# A minibinder against the loops of a DUF4440 protein

An asparagine sits in a loop of the target, a DUF4440 domain-containing protein from Alphaproteobacteria, offering an amide that can both donate and accept hydrogen bonds. Nearby, two strands meet in a turn of small residues with accessible backbone.

The target sequence: MNMTDTTRDAKTAQDIKELEERRRVAMLAADVATLDKLFAEQMVYTHSNAATDNKAEYLDKLGQRHFDYRELAFLDQDIRLAGDAALVTGRMTGEVVIAGALRKLNGQTTVVWIKQDAGWQLLAFQSTPIPAV

The starting design, a helical minibinder of 76 residues: GIKEFSEEHLYQLENRFYEFADKGATLEQLEELLELLEQLLAAARASGADQNNIDYIESMIEQTRERVAEARAARQ

In silico complex, binder last:
């Protein structure tokens, strides 16, 4: 085992966790400029209702307050590294107002970050709703 | 009409709700959406659907009722 590789993996996992926190805060603040930097140009965001947005569509909806996140937490995150990709699995909870209707969020999520020349960018997001019991 | 609750039915009506909010809708389209949402709510309650889904359907109904009222007033 190479100690440098183990240390680099731990640093990368911590960086991805920090990027996820930056994404969470930006979503809550409707901070389109920050998300524009975090999202890869080829990003696909799959919502829990199976609707998809590309980068431009998502950012436009957020900037126009079509998505108005009131609460948002990323829980139980697990980060796996695979070459130039980082997979984040976890649970997303919160509340969002979409087109005036309040929706509670509780979903199992998968997020893919990909290493680009200028740093890590989010390539894909998908959520599967967790039924209430 | 909608006789049973399913996530697919919710998805379909939710997409119409968003599209109407984003691009506008006629009074007739809003009235149809409201009727379908009310049927979906009744089916969800009858089947013991997830409470988060029930609350969400109720929220969309509230918003759609407001838009129906606005559209009716605009016709006058």
């Amino acid at each position: 085992m190479n100690m440098t590789d183990t240390t680099r993996d731990a640093k990368t996992a911590q960086d991805i966790k920090e990027l996820e926190e930056r994404r969470r805060v930006a979503m809550l603040a409707a901070d389109v400029a920050t998300l524009d930097k975090l999202f890869a140009e080829q990003m696909v965001y799959t919502h829990s209702n199976a609707a998809t947005d590309n980068k431009a569509e998502y950012l436009d909806k957020l900037g126009q307050r079509h998505f108005d996140y009131r609460e948002l937490a990323f829980l139980d995150q697990d980060i796996r590294l695979a070459g130039d990709a980082a997979l984040v699995t976890g649970r997303m909870t919160g509340e969002v107002v979409i087109a005036g209707a309040l929706r509670k969020l509780n979903g199992q999520t998968t997020v893919v970050w990909i290493k680009q020349d200028a740093g890590w960018q989010l390539l894909a997001f998908q959520s599967t709703p967790i039924p209430a019991v | 009409g909608i006789k049973e609750f399913s996530e697919e039915h919710l998805y379909q009506l939710e997409n119409r709700f968003y599209e109407f909010a984003d691009k506008g809708a006629t009074l007739e389209q809003l009235e149809e959406l409201l009727e379908l949402l009310e049927q979906l709510l009744a089916a969800a309650r009858a089947s013991g659907a997830d409470q988060n889904n029930i609350d969400y359907i109720e929220s969309m109904i509230e918003q759609t009722r407001e838009r129906v009222a606005e559209a009716r007033a605009a016709r006058q």

The binder's first helix meets that asparagine, Asn49, and joins the third helix in covering the target's turn and its flanks, from Ile98 to Arg103. Each step mutates the baseline, meaning the best binder so far. All structures here are predicted, and every outcome is computed from the modelled interface rather than measured.

## The first helix and the binder's loop

Step 1 combines Glu14 to Asp, Ala21 to His and Asp50 to Tyr, and the variant underperforms in silico. In the baseline, Glu14 hydrogen-bonds to target Asn49 and forms a salt bridge with target Arg103, while Ala21 grazes target Ala99 and Asp50 rests on target Ala132. The variant cannot be placed reliably, and no single mutation can be blamed.

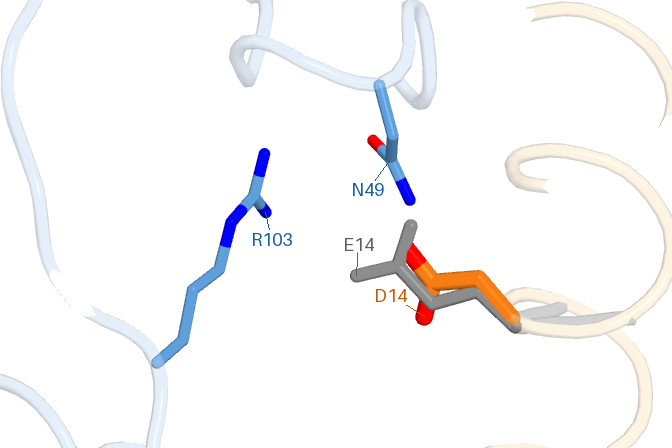
Glu14 to Asp, overlaid on the baseline pose, with the old side chain gray, the new one orange, and target Asn49 and Arg103 blue. Each close-up shows one of several predicted models, with close polar atoms joined by dashes; only those that persist from model to model count as bonds in the text.

Step 2, Glu14 to Pro, is expected to hurt. No dependable pose emerges, but proline lacks the carboxylate that engages target Asn49 and Arg103, and it may also distort the helix.

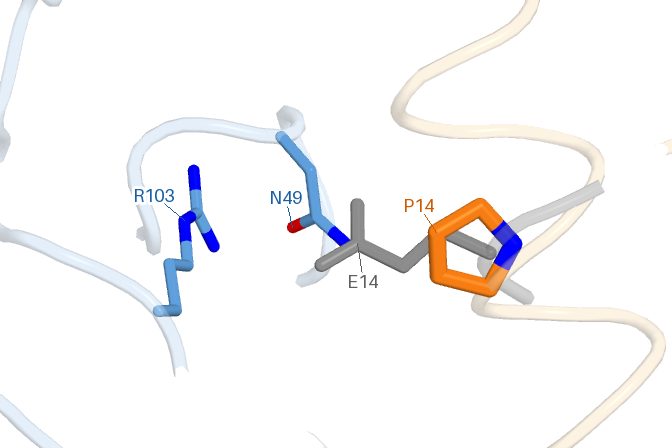
Glu14 to Pro, overlaid on the baseline pose beside target Asn49 and Arg103.

With Phe17 to Asn and Asp55 to Asn in step 3, computed binding goes down. Phe17 lies against target Ala99 and Ala101, whereas Asp55 has no consistent partner. Losing the ring is the likelier cause, though the mutations come together and the new placement is uncertain.

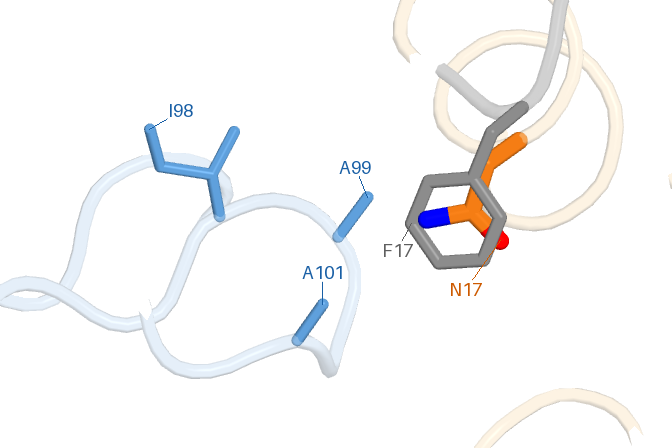
Phe17 to Asn, with target Ile98, Ala99 and Ala101.

Step 4 makes Phe17 to Ser alone, which is predicted to be deleterious. The pose is again unsettled; a small hydroxyl side chain presumably cannot cover the target's alanines as a phenyl ring does.

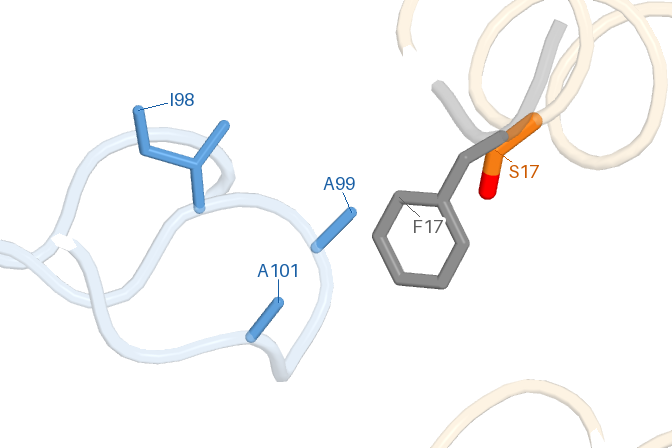
Phe17 to Ser, overlaid on the baseline pose beside target Ile98, Ala99 and Ala101.

Glu14 to Leu, in step 5, underperforms in silico. Leucine suits a helix but cannot reproduce glutamate's polar bonds to target Asn49 and Arg103. That suggests helix propensity is not enough here, although there is no trustworthy complex to inspect.

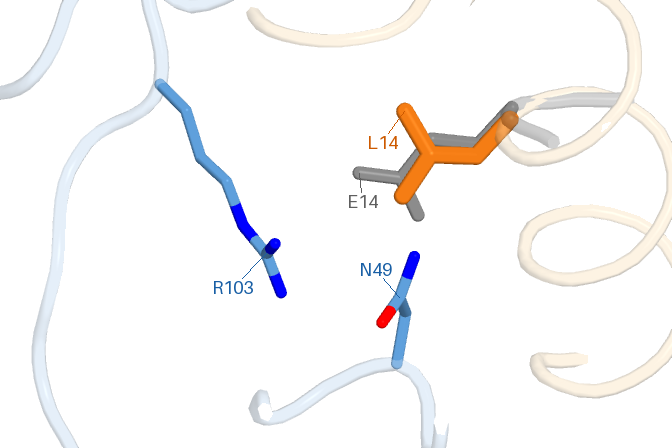
Glu14 to Leu, overlaid on the baseline pose beside target Asn49 and Arg103.

Step 6 pairs Asn15 to Glu with Asp50 to Tyr and is expected to hurt. The baseline's Asn15 hydrogen-bonds to target Asn49, and Asp50 touches target Ala132. With both residues replaced and the docking uncertain, their effects cannot be separated.

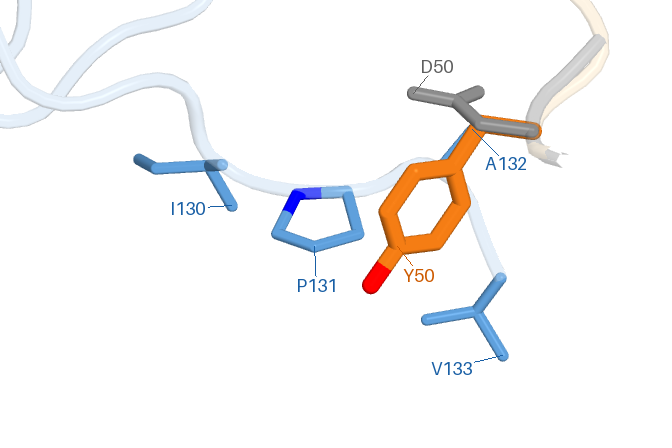
Asp50 to Tyr, overlaid on the baseline pose beside target Ile130, Pro131, Ala132 and Val133.

In step 7, Glu14 to Lys lowers computed binding. A positive charge replaces the partner of target Arg103, so repulsion is plausible, but the prediction settles on no clear arrangement.

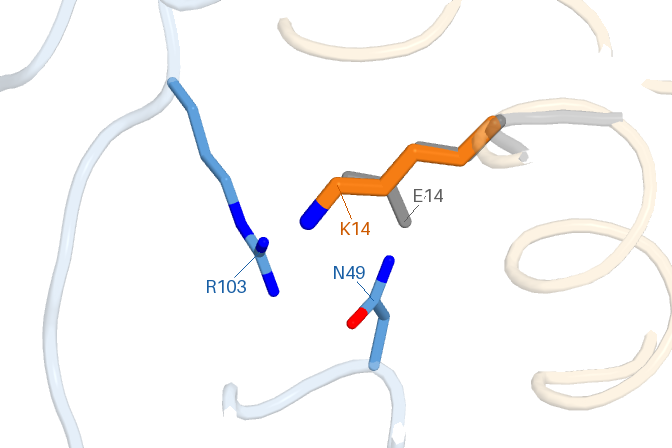
Glu14 to Lys, overlaid on the baseline pose beside target Asn49 and Arg103.

Asn15 to Tyr, step 8, is predicted to be deleterious. A bulky ring may not fit where the small amide bonds to target Asn49, though the tyrosine's own contacts cannot be assigned.

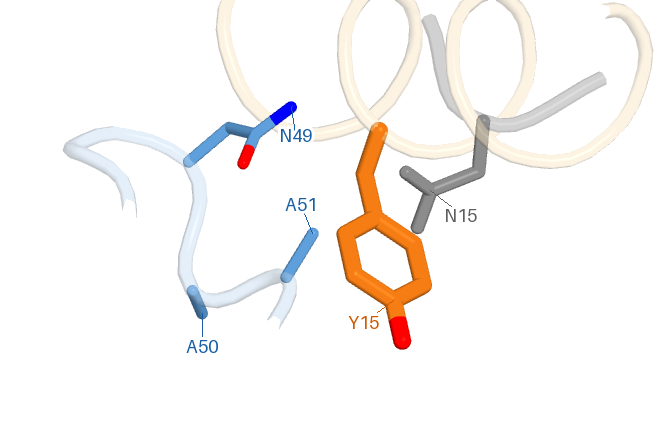
Asn15 to Tyr, with target Asn49, Ala50 and Ala51.

Step 9, Asp50 to Ser, underperforms in silico and leaves the pose in doubt. The original contact with target Ala132 hardly explains this. Aspartate may help organize the binder's loop as it enters the third helix. The starting design remains the baseline.

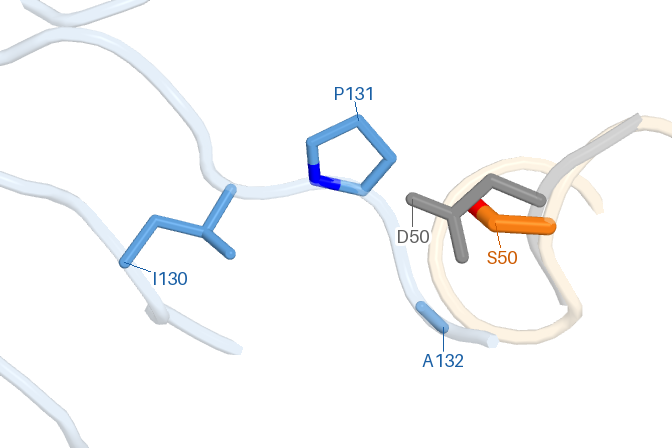
Asp50 to Ser, overlaid on the baseline pose beside target Ile130, Pro131 and Ala132.

## Around the target's turn

Step 10 brings Asp22 to Leu together with Tyr56 to Phe, and computed binding rises sharply. Asp22 has no stable partner, but Leu22 leans on target His66, which binder Tyr18 now touches too. Phe56 keeps the tyrosine's contacts with target Leu102 and Arg103 and adds Ala101. Both mutations plausibly improve nonpolar packing, and neither can claim the gain alone. Both are carried forward.

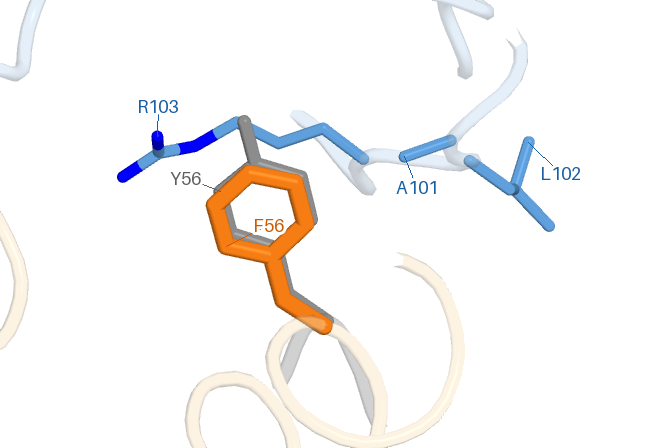
Tyr56 to Phe, with target Ala101, Leu102 and Arg103.

On this new baseline, Met60 to Trp in step 11 is expected to hurt badly. Methionine only brushes target Ala101. A rigid indole may be too large for that space, although the variant gives no reliable pose to confirm a clash.

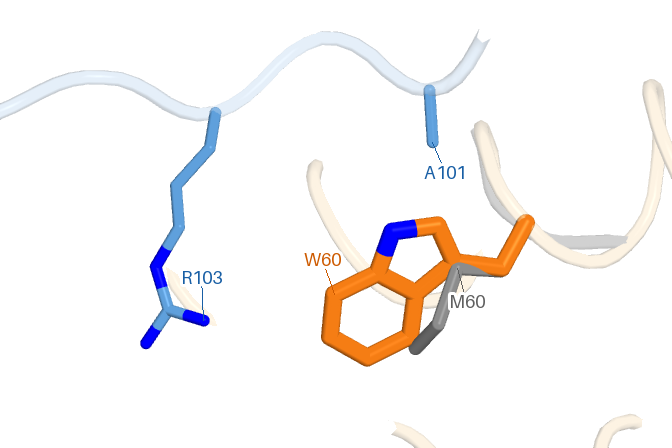
Met60 to Trp, overlaid on the baseline pose beside target Ala101 and Arg103.

Step 12, Asp50 to Leu, is predicted to be strongly deleterious. Aspartate sits against target Ala132, while the leucine variant cannot be positioned with confidence. Since both serine and leucine fall short, the binder's loop probably depends on aspartate's charge or geometry.

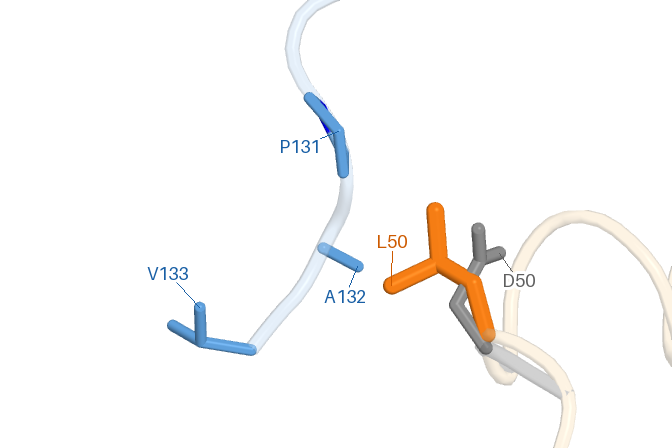
Asp50 to Leu, overlaid on the baseline pose beside target Pro131, Ala132 and Val133.

Phe17 to Tyr and Arg67 to Leu make up step 13, and computed binding goes down. Tyr17 keeps the ring's packing and gains a hydrogen bond to the backbone of target Ala99, while Leu67 loses arginine's bond to that residue's backbone. Binder Tyr18 and Leu22 gain contact with Ala99, but Tyr18 leaves target His66, and binder Asn15 loses its bond to target Asn49. A new hydrogen bond need not offset what is lost around it.

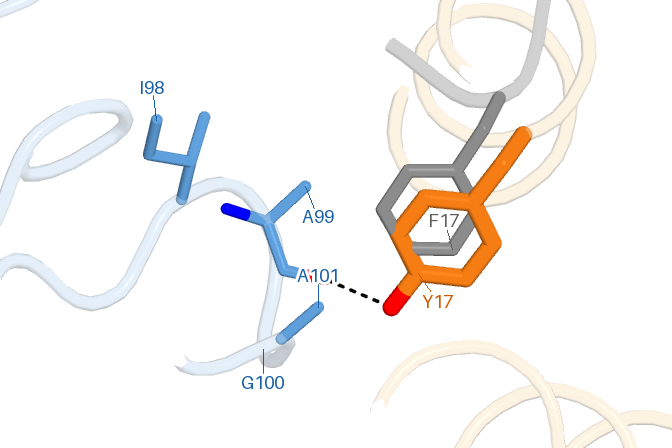
Phe17 to Tyr, with target Ile98, Ala99, Gly100 and Ala101.

Step 14, Gln63 to Val, outperforms the baseline in silico and is kept. Glutamine bonds to the backbone of target Gly100 in the starting design, but in this baseline it only rests there. Valine preserves that contact, and binder Tyr18 gains one with target Ala99. A compact nonpolar group probably costs less to bury against glycine than an unpaired amide.

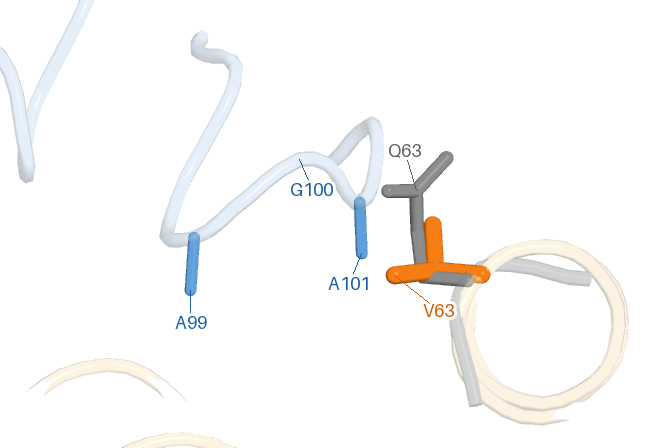
Gln63 to Val, with target Ala99, Gly100 and Ala101.

## The surface from target Asn49 to His66 and Ala99

Tyr11 to Phe, step 15, is predicted to be neutral. Either ring lies against target Asn49, so the hydroxyl seems to contribute little. The baseline keeps tyrosine.

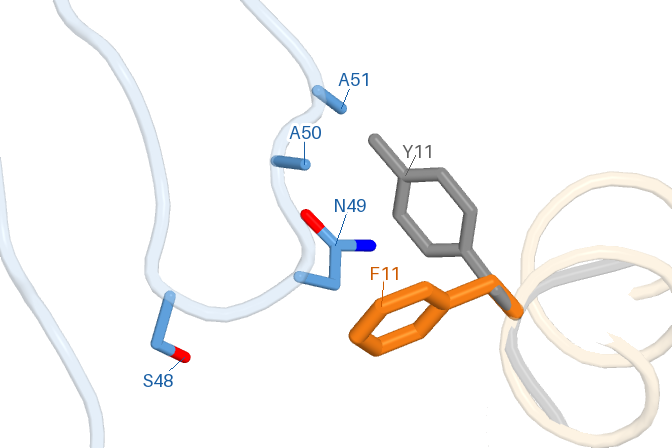
Tyr11 to Phe, with target Ser48, Asn49, Ala50 and Ala51.

In step 16, Phe17 to Ile with Gln51 to Met sends computed binding steeply down. Ile17 merely skims target Ala99 and no longer covers Ala101, and binder Tyr18 also loses Ala99. Position 51 has no lasting target contact in either form. The missing ring is the natural suspect, consistent with the serine variant, though this step does not isolate it.

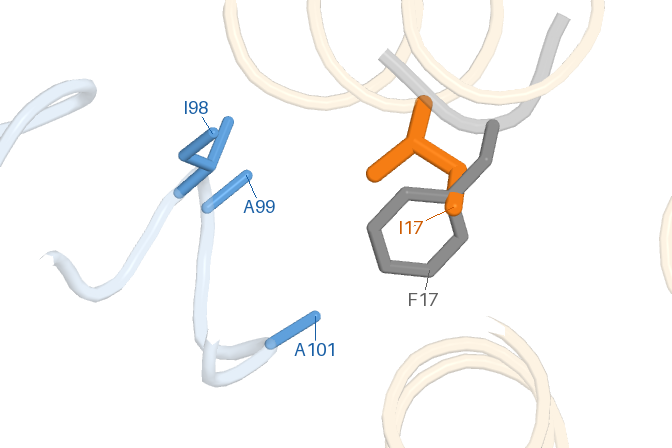
Phe17 to Ile, with target Ile98, Ala99 and Ala101.

Step 17 combines Glu14 to Phe, Tyr18 to Gln and Arg67 to Lys, and is expected to help greatly. Phe14 gives up the hydrogen bond to target Asn49 but lies against both it and target Ile98. Gln18 loses the tyrosine's contact with target Ala99, stays against His66 and Ile98, and adds a hydrogen bond to His66. Lys67 drops arginine's bond to the Ala99 backbone, while binder Asn52 gains one to the backbone of target Lys104. All three mutations enter the baseline, with their individual shares unresolved.

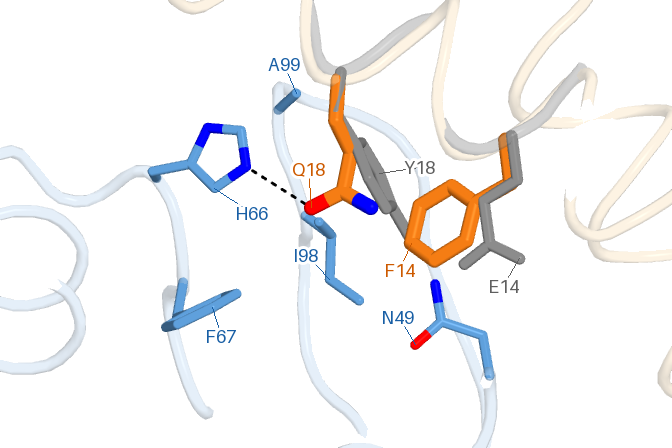
Tyr18 to Gln and Glu14 to Phe, with target Asn49, His66, Phe67, Ile98 and Ala99.

Step 18, Lys67 to Arg, leaves computed binding essentially unchanged. Neither side chain holds a persistent target contact in this background, which suggests that lysine contributes little to the preceding gain. Lys67 stays.

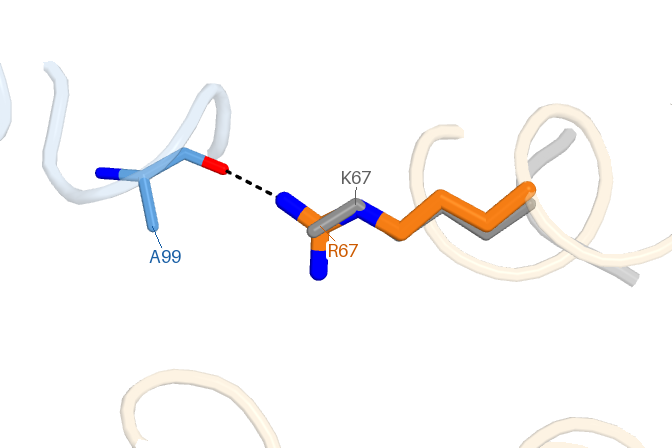
Lys67 to Arg, with target Ala99.

Phe14 to Glu, in step 19, is predicted to be beneficial and is retained. Glutamate restores the hydrogen bond to target Asn49, although its position loses contact with target Ile98 and binder Asn52 lets go of target Lys104. A polar partner for Asn49 appears to be worth more than the ring's packing. By elimination, Gln18 is the likeliest source of the gain in step 17.

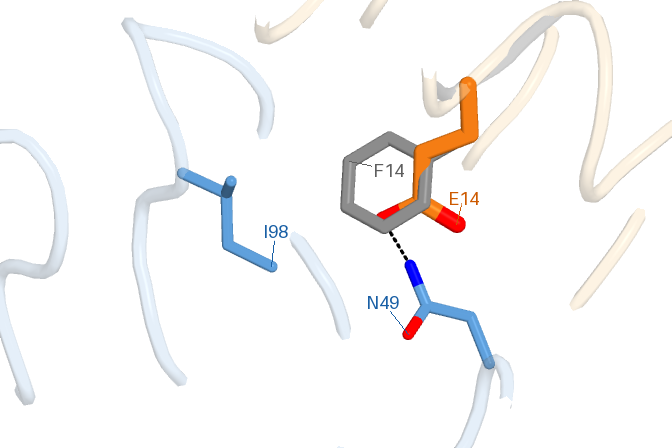
Phe14 to Glu, with target Asn49 and Ile98.

## The whole interface

The best design is the product of step 19: GIKEFSEEHLYQLENRFQEFALKGATLEQLEELLELLEQLLAAARASGADQNNIDFIESMIEVTREKVAEARAARQ

It carries Tyr18 to Gln, Asp22 to Leu, Tyr56 to Phe, Gln63 to Val and Arg67 to Lys. It far outperforms the starting design in silico, and its interface is predicted with confidence.

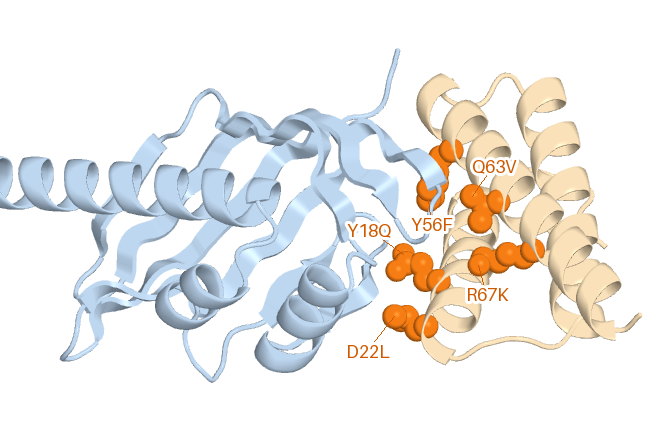
The final complex, with the target pale blue, the binder pale orange and the side chains that differ from the start as orange spheres.

On the binder's first helix, the predictions favor glutamate at 14 to hydrogen-bond with target Asn49, with either tyrosine or phenylalanine at 11 alongside. The starting salt bridge to target Arg103 is absent from the final model, so glutamate's value seems not to depend on it. They also favor phenylalanine at 17 over target Ala99 and Ala101, and a pairing of glutamine at 18 with leucine at 22, which gives target His66 both a polar partner and nonpolar cover.

On the third helix, the favored design sets nonpolar side chains against the turn and strand: Phe56 along target Ala101 to Arg103, and Val63 on target Gly100 and Ala101. Binder Ser59 bonds to the backbone of target Leu102, and binder Asn53 to target Arg103, though neither binder position is varied here.

The predictions argue against giving up the binder's Glu14 or Phe17, replacing Asp50 in its loop, or putting large aromatic side chains at 15 and 60. Overall, they favor close nonpolar packing over the target's small turn residues, with hydrogen-bonding partners for its Asn49 and His66.